A glutamine on one strand of the target, met by a tyrosine, an arginine and a methionine of the binder, is the landmark of this site. The target is the abasic site processing protein from Anaerolineae, and its partner is a 67-residue minibinder. All structures and binding outcomes here are computed predictions, not laboratory measurements.

Target sequence: MCGRFTLTAEISELQKVFPWVEFPKEMSPRYNIAPSQPVAVISNHNPKRVDFFVWGLIPNWAKDAQIGNRLINARAETLAQKPAFRGPYRYRRCLILADGFYEWQKEGKVKRPFLIRLKLAKPFAMAGLWDSWQSADGSEIYSCTIITCEANDLVKPIHERMPVILPSSAYQLWLTMSEMNLRQLEVLLQPYPASEMEAFAVSSLVNNPHQDRVECIQPI

Starting binder: EYERSITKISDDGEVRIFRFKYGDDDFSYERDQIIYRDKDDPNERKVYMRNPKTGEEQFIFTREKKQ

Co-folded model of the target and the binder:
């Protein structure tokens, strides 16, 4: 399960990767983004600007936010058939902005956190799905989930799953593809090339989701 | 066991506060989202996260008011 990630790059660096997009006037670097937190997205709802959606998809049909399942990840292999994800896959896709993600490697009784990212710490987008849900008091909540796939050869020694990271050439296709041609999206839902990525161990500081500090990303 | 809730704690026209709870087998997390109306620009909002146990606030992003 992909349950933690980073977005530490300055807006000026992000603008180079997403040149068509309007960024907020200010945003803080995030070293330990956890479920339920607002995450930066470029969605097909407003594809020319950054929005912040809650991480943890709330289906538009849900009676309340207290659903019995964790919806922070959608498995690429099955999402088209899952009630929570099939509508979003057809109609409500997004790019979730990041520059690294964490996974915990099991070694007997210990779990060791690793930071995994593109070489040179380049920012990227994860493939995501979103939905809009209205609470009982009329508040509208936008939420998202990260699509996951099998791990590549770099990640596999650490964890069996990884987020689907899109090549930059696929960003517009992912956002704009018609629901009539969804099969063309399936080829995008695969592991990013291991040769383009790096991974290293980090301290257990990251285990606490309230720890949002540069020390979370430092190699040990 | 899995738990999620989103509760509006306060909304007085200047400050809106929502409380998010999220939990599973390995993870339990509670935070506030605080949306401040900027006093110098009525079209701007500043969004913070707050740890409800300590009261610590962290600025996350600015956004423009939507009509």
């Amino acid at each position: 399960m992909c349950g933690r990630f980073t977005l530490t790059a300055e807006i000026s660096e992000l603008q180079k990767v997403f040149p068509w997009v309007e960024f907020p006037k200010e945003m803080s670097p995030r070293y330990n983004i956890a479920p339920s937190q607002p995450v930066a997205v470029i969605s097909n709802h407003n594809p020319k600007r950054v929005d912040f959606f809650v991480w943890g998809l709330i289906p538009n049909w849900a009676k309340d936010a207290q659903i019995g399942n964790r919806l922070i990840n959608a498995r690429a292999e099955t999402l088209a058939q899952k009630p929570a994800f099939r509508g979003p896959y057809r109609y409500r896709r997004c790019l979730i902005l990041a520059d690294g993600f964490y996974e915990w490697q099991k070694e007997g009784k210990v779990k060791r956190p690793f930071l995994i990212r593109l070489k040179l710490a380049k920012p990227f987008a994860m493939a995501g799905l979103w939905d809009s849900w209205q609470s009982a008091d009329g508040s509208e909540i936008y939420s998202c989930t990260i699509i996951t796939c099998e791990a590549n050869d770099l990640v596999k020694p650490i964890h069996e799953r990884m987020p689907v990271i899109l090549p930059s050439s696929a960003y517009q296709l992912w956002l704009t593809m018609s629901e009539m041609n969804l099969r063309q999206l399936e080829v995008l839902l695969q592991p990013y090339p291991a040769s383009e990525m790096e991974a290293f161990a980090v301290s257990s500081l990251v285990n606490n989701p309230h720890q949002d500090r540069v020390e979370c990303i430092q190699p040990i | 066991e899995y738990e999620r809730s989103i509760t509006k704690i306060s909304d007085d026209g200047e400050v809106r506060i929502f409380r998010f709870k999220y939990g599973d087998d390995d993870f339990s997390y509670e935070r506030d989202q605080i949306i401040y109306r900027d006093k110098d620009d009525p079209n701007e909002r500043k969004v913070y996260m707050r740890n409800p146990k300590t009261g610590e606030e962290q600025f996350i992003f600015t956004r423009e008011k939507k009509q």

Each variant is made from the reference, meaning the best design so far, and compared with it.

Q: Binder R31 lies against that glutamine, target Q37, and hydrogen-bonds to the backbone of target S36. If you tried R31Y, what prediction for binding would you anticipate?

A: An improvement, and R31Y joins the reference. The tyrosine keeps both contacts and also rests on S36, while binder Y29 gains contacts with target A34 and P35. The ring probably fits this surface more snugly than a flexible arginine.

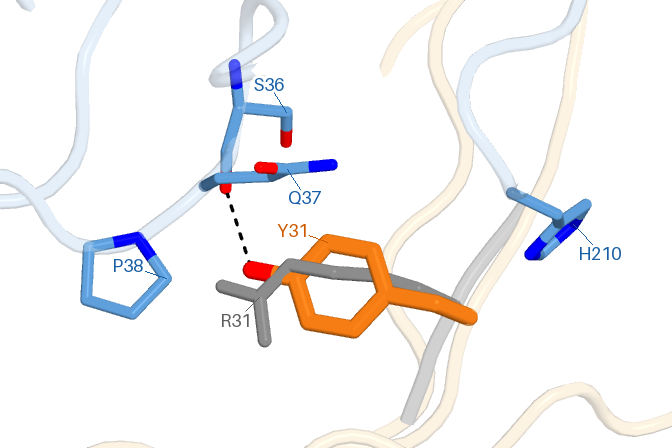
R31Y, with the old side chain in gray, the new one in orange, and target S36, Q37, P38 and H210 in blue. Each close-up shows one of several predicted models, with close polar atoms joined by dashes; some don't hold up in repeat predictions, and the text doesn't count them.

Q: Binder F20 sits against target V54. Is F20H a good or bad idea for predicted binding?

A: Bad; modelled binding drops sharply. Histidine still reaches V54, but a smaller, more polar ring is probably a poor partner for a hydrophobic valine.

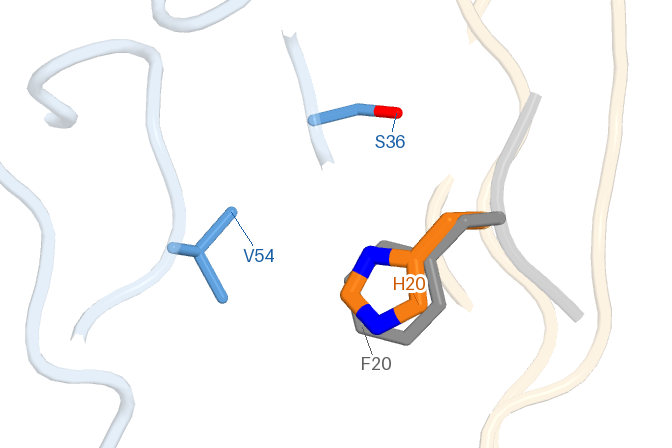
F20H beside target S36 and V54.

Q: Binder E3 grazes target Q66 and N69, binder M49 meets target Q37, and binder I60 pairs backbones with target S28 and touches target R30. Are E3G, M49Q and I60V together expected to increase affinity?

A: No; a large decrease is expected. The new Q49 and V60 keep their partners, but binder R4 and I6 lose packing against target G56, I58 and A65. The first strand may loosen, though no single change can be blamed.

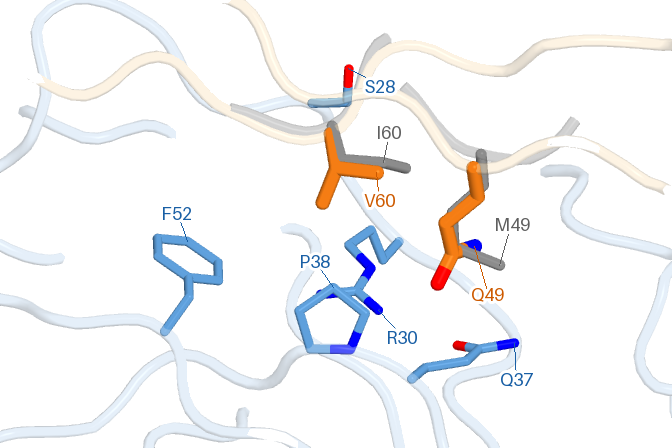
I60V and M49Q with target S28, R30, Q37, P38 and F52.

Q: Binder F61 nestles among target M27, P38 and F52. Does F61Y push predicted affinity up or down?

A: Neither direction, it seems. Tyrosine loses P38 but holds M27 and F52, suggesting that this hydrophobic patch accepts a hydroxyl on the ring.

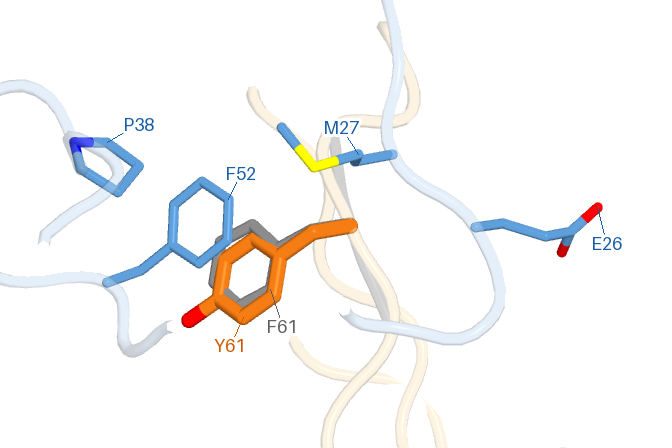
F61Y among target E26, M27, P38 and F52.

Q: Binder Q58 touches and hydrogen-bonds to target D212. Does Q58K tend to improve or spoil modelled binding?

A: It seems to do neither. Lysine bonds to the backbone of D212, so one polar contact probably just replaces another.

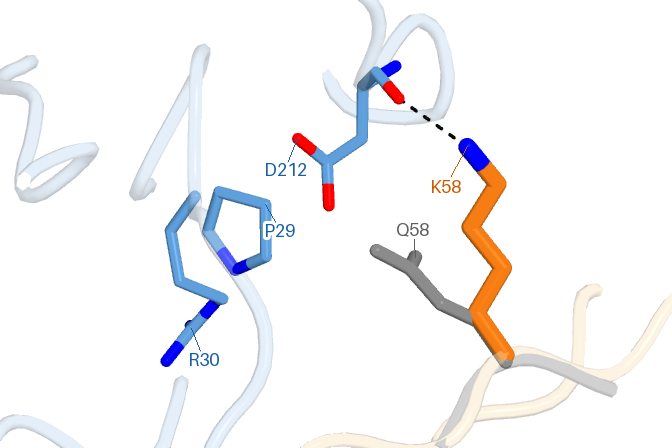
Q58K near target P29, R30 and D212.

Q: Binder F59 leans on target E26, and its backbone bonds to target S28. What would you anticipate from F59K?

A: A steep decline in predicted binding. Lysine keeps the backbone bond and forms a salt bridge with E26, but binder Y29 loses its hydrogen bond to target Q37, and binder D41 its bridge to target K25. An exposed charge pair apparently cannot replace the ring's broad contact.

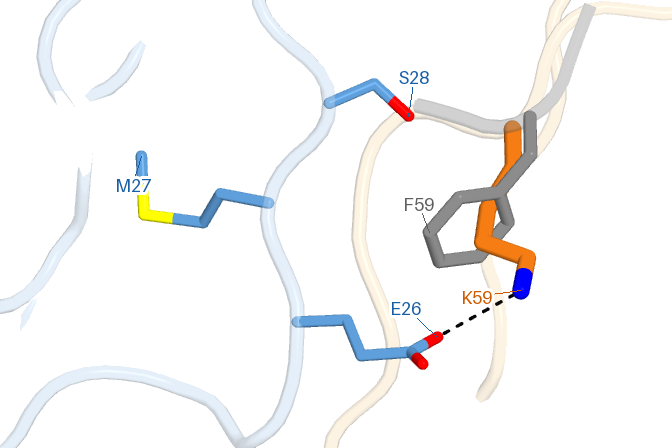
F59K alongside target E26, M27 and S28.

Q: Binder R4 hydrogen-bonds to target G56 and Q66 and touches target I58, G68 and N69. Binder Q58 meets target D212, and binder I60 meets target S28 and R30. R4M, Q58K and I60V: good idea or bad?

A: Neither, really; computed binding holds steady. Methionine lies against target S36, V54, G56 and I58, lysine adds a salt bridge with D212, and valine keeps the old contacts. New nonpolar contact may offset the lost hydrogen bonds.

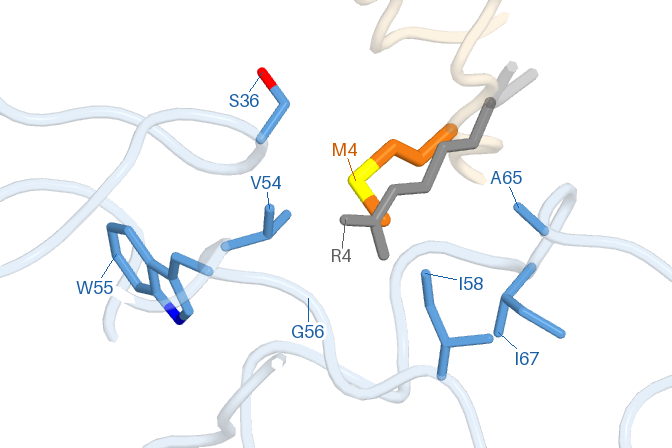
R4M with target S36, V54, G56 and I58.

Q: Binder R4 reaches target G56, I58 and Q66, binder F27 rests on target P35 and P209, and the backbone of binder E30 bonds to target H210. Are R4A, F27I and E30Y expected to raise affinity?

A: No; a large fall is expected. Alanine touches only target R70, isoleucine finds no lasting partner, and tyrosine just brushes H210. Contact thins at each position, so the cost may be shared.

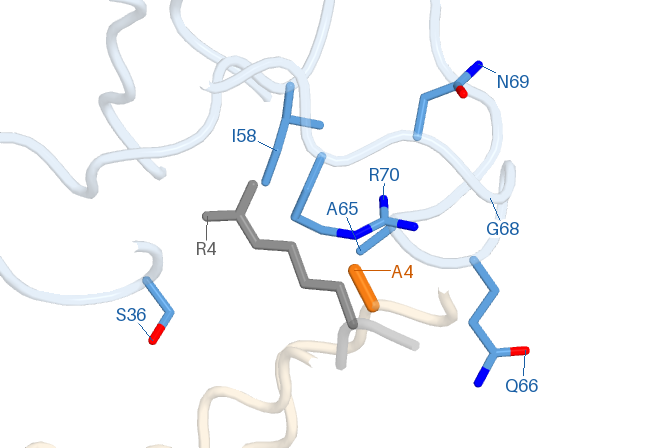
R4A with target I58, Q66, G68, N69 and R70.

Q: Binder R4 bonds to target G56 and Q66, binder K8 forms a salt bridge with target D137, and binder F61 covers target M27, P38 and F52. Do R4Y, K8Q and F61D move predicted affinity up or down?

A: Far down. The binder cannot be placed reliably, so its new contacts are unknown. Putting aspartate's charge on a hydrophobic patch is a plausible cause, but it is not tested alone.

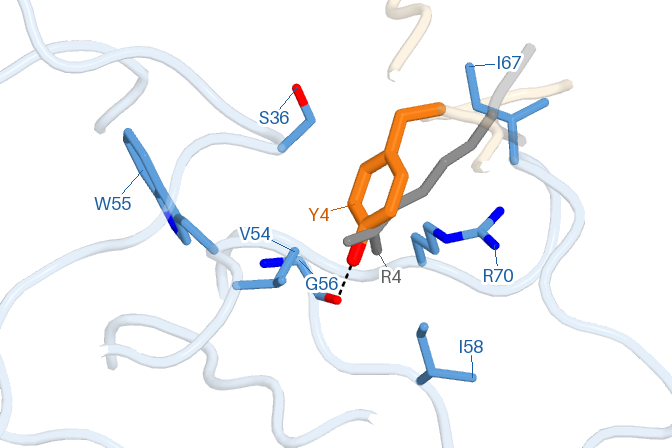
R4Y near target V54, W55, G56 and I58.

Q: Binder E3, in a loop, only skims target Q66 and N69. Does E3G by itself tend to improve or spoil computed binding?

A: It tends to spoil it in this reference. Glycine still skims N69, while distant salt bridges to target K111 and K25 disappear. The local contacts do not explain the result.

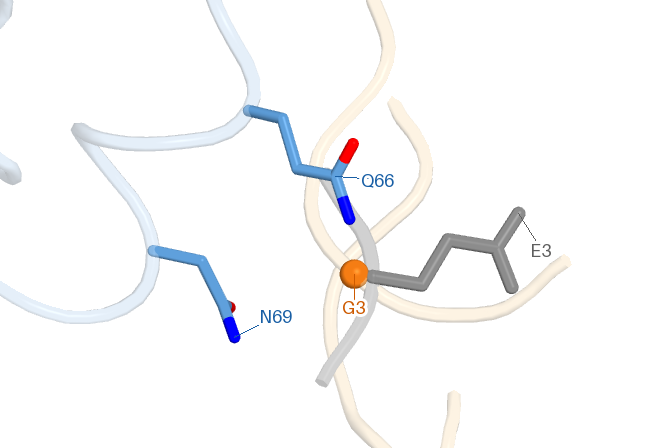
E3G beside target Q66 and N69.

Q: Binder Y22 covers target P35, S36 and N69, binder E44 pairs with the charge of target K25, and binder M49 touches target Q37. What would you anticipate from Y22V, E44Y and M49S?

A: A large decline in modelled binding. Valine hardly reaches the old partners, the new tyrosine touches K25 without a salt bridge, and serine has no steady contact. Shorter side chains and a lost charge pair could both contribute.

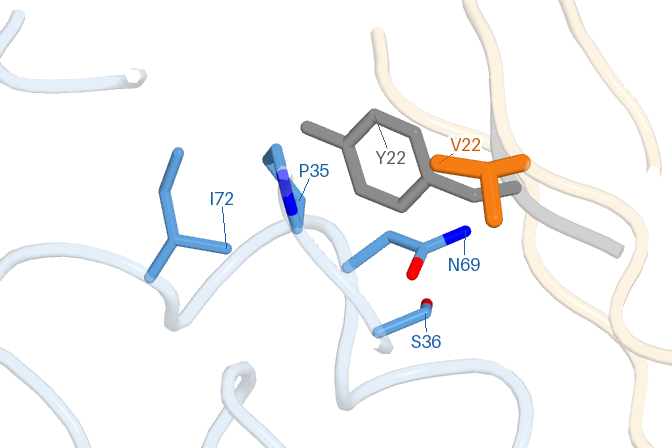
Y22V facing target P35, S36, N69 and I72.

Q: Binder E30 and Q58 bond to target H210 and D212 respectively, and binder F61 sits on target M27, P38 and F52. Are E30R, Q58E and F61R a good idea?

A: A bad one; predicted binding drops heavily. No dependable arrangement of the complex emerges. Glutamate might repel D212, and arginine might suit the hydrophobic patch poorly, but both are inferences.

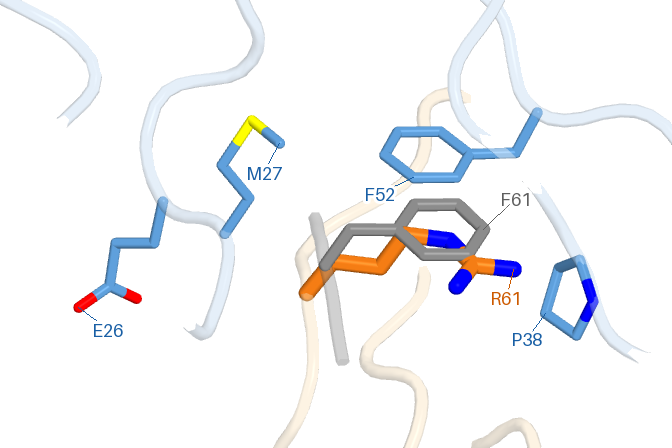
F61R, laid onto the reference pose, with target E26, M27, P38 and F52.

Q: From its loop, binder F27 lies against target P35 and P209. Is F27D expected to increase affinity?

A: No; a decrease is expected. Aspartate holds neither proline, and neighbouring binder D26 loses its salt bridge with target K111. Proline rings offer nonpolar faces, which a short, charged side chain probably cannot use.

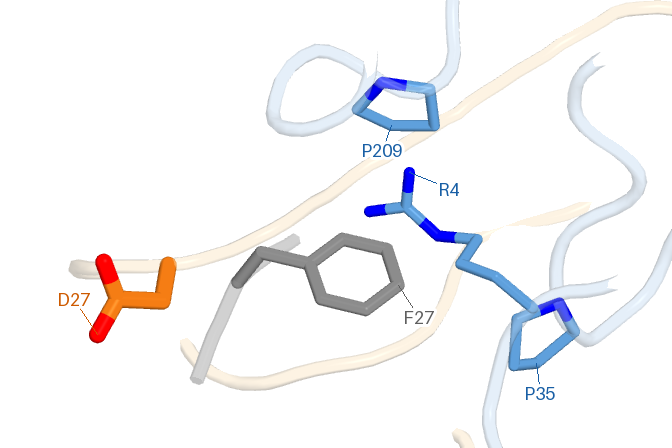
F27D near target R4, P35 and P209.

Q: The backbone of binder Y2 bonds to target Q66, binder Y22 meets target P35, S36 and N69, and binder I60 meets target S28 and R30. Which way do Y2D, Y22F and I60V push computed affinity?

A: Down. Aspartate only grazes Q66, phenylalanine keeps P35 but shifts to target R70 and I72, and valine preserves its contacts. Losing the ring at position 2 or the hydroxyl at 22 may matter, but the changes cannot be separated.

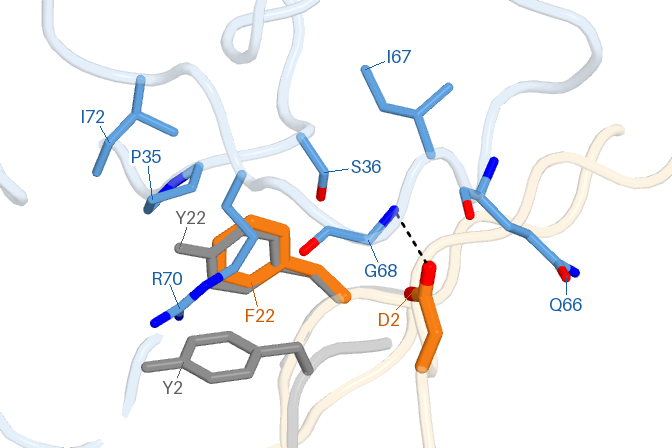
Y22F and Y2D with target P35, S36, Q66, R70 and I72.

Q: Binder E3 brushes target Q66 and N69, binder R4 bonds to target G56 and Q66, and binder Q58 bonds to target D212. Do E3G, R4M and Q58K tend to improve or spoil predicted binding?

A: They tend to improve it, and all three enter the reference. Methionine spreads over target S36, V54, G56, I58 and G68 and pairs backbones with Q66. Lysine bonds to the D212 backbone, while glycine makes little contact.

E3G alone is predicted to hurt, and R4M with Q58K and I60V to be neutral, so context seems to matter. Glycine's flexibility may help methionine settle, although keeping I60 could also contribute.

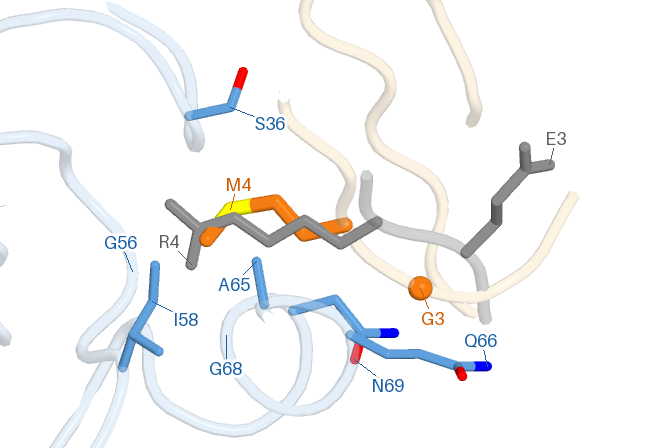
R4M and E3G with target S36, G56, I58, Q66 and G68.

Q: In the new reference, binder F61 touches target P38 and F52. If you tried F61Y here, what would you anticipate?

A: Essentially no change in predicted binding. Tyrosine again gives up P38 and keeps F52, so either ring seems to serve.

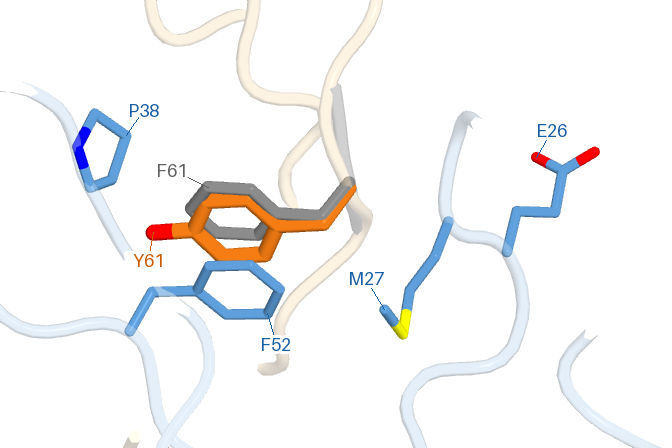
F61Y beside target E26, M27, P38 and F52.

Q: Binder F27 rests on target P35 and P209, binder K46 scarcely reaches target E26, and binder F61 meets target P38 and F52. F27L, K46Y and F61Y: good idea or bad?

A: Neither; modelled binding stays level. Leucine keeps P209, binder Y46 has no lasting partner, and binder Y61 contacts target M27, P38 and F52. A nonpolar side chain that still reaches P209 may be enough at position 27.

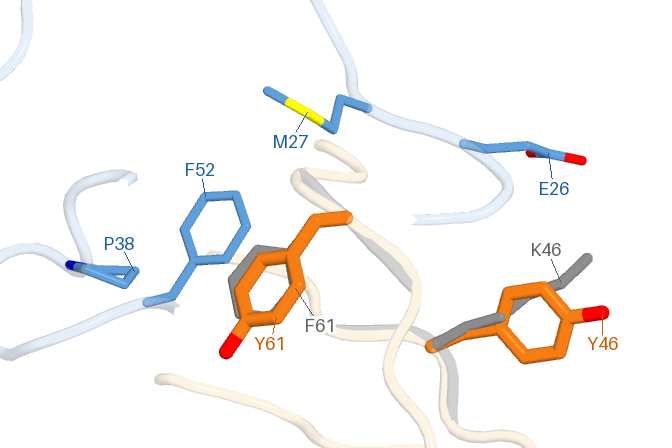
F61Y and K46Y with target E26, M27, P38 and F52.

Q: Binder F20 lies on target S36 and V54, binder D24 skims target M1 and N69, and binder F61 touches target P38 and F52. Are F20D, D24I and F61I expected to increase affinity?

A: No; a large decrease is expected, and the binder's placement is too uncertain to read contacts. A charge beside V54 is a likely culprit, given F20H, but the other changes may share the blame.

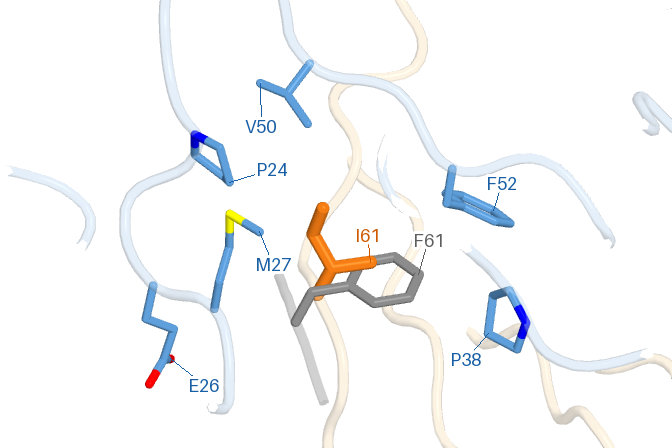
F61I among target P24, M27, P38, V50 and F52.

The best design overall carries E3G, R4M, R31Y and Q58K, and it is predicted to bind far better than the start.

Final binder: EYGMSITKISDDGEVRIFRFKYGDDDFSYEYDQIIYRDKDDPNERKVYMRNPKTGEEKFIFTREKKQ

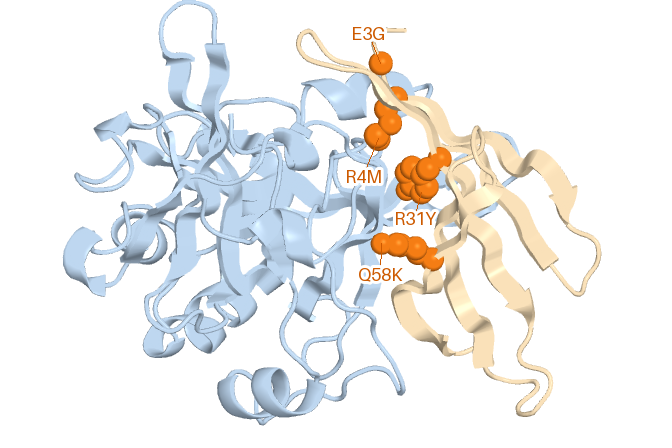
The final complex, with the target in pale blue, the binder in pale orange and the side chains that differ from the start as orange spheres.

Q: What does this target want from a binder?

A: The predictions favor aromatic and nonpolar side chains over the target's P35 to P38 stretch and nearby V54. Binder Y31, the only change that helps alone, joins Y29 in combining ring contact with hydrogen bonds around target S36 and Q37. Phenylalanine is favored at binder positions 20 and 59, phenylalanine or tyrosine at 61, and phenylalanine or perhaps leucine at 27. Binder Y22 seems worth keeping, though it is only changed in combination.

At the edges, the backbones of binder I60 and T62 pair with target S28 and E26, and binder M4 is favored in company with G3 and K58. The predictions argue against putting polar or charged residues at binder positions 20, 27, 59 and probably 61, even when a salt bridge results, and they hint that positions 4 and 22 should stay long enough to reach their partners.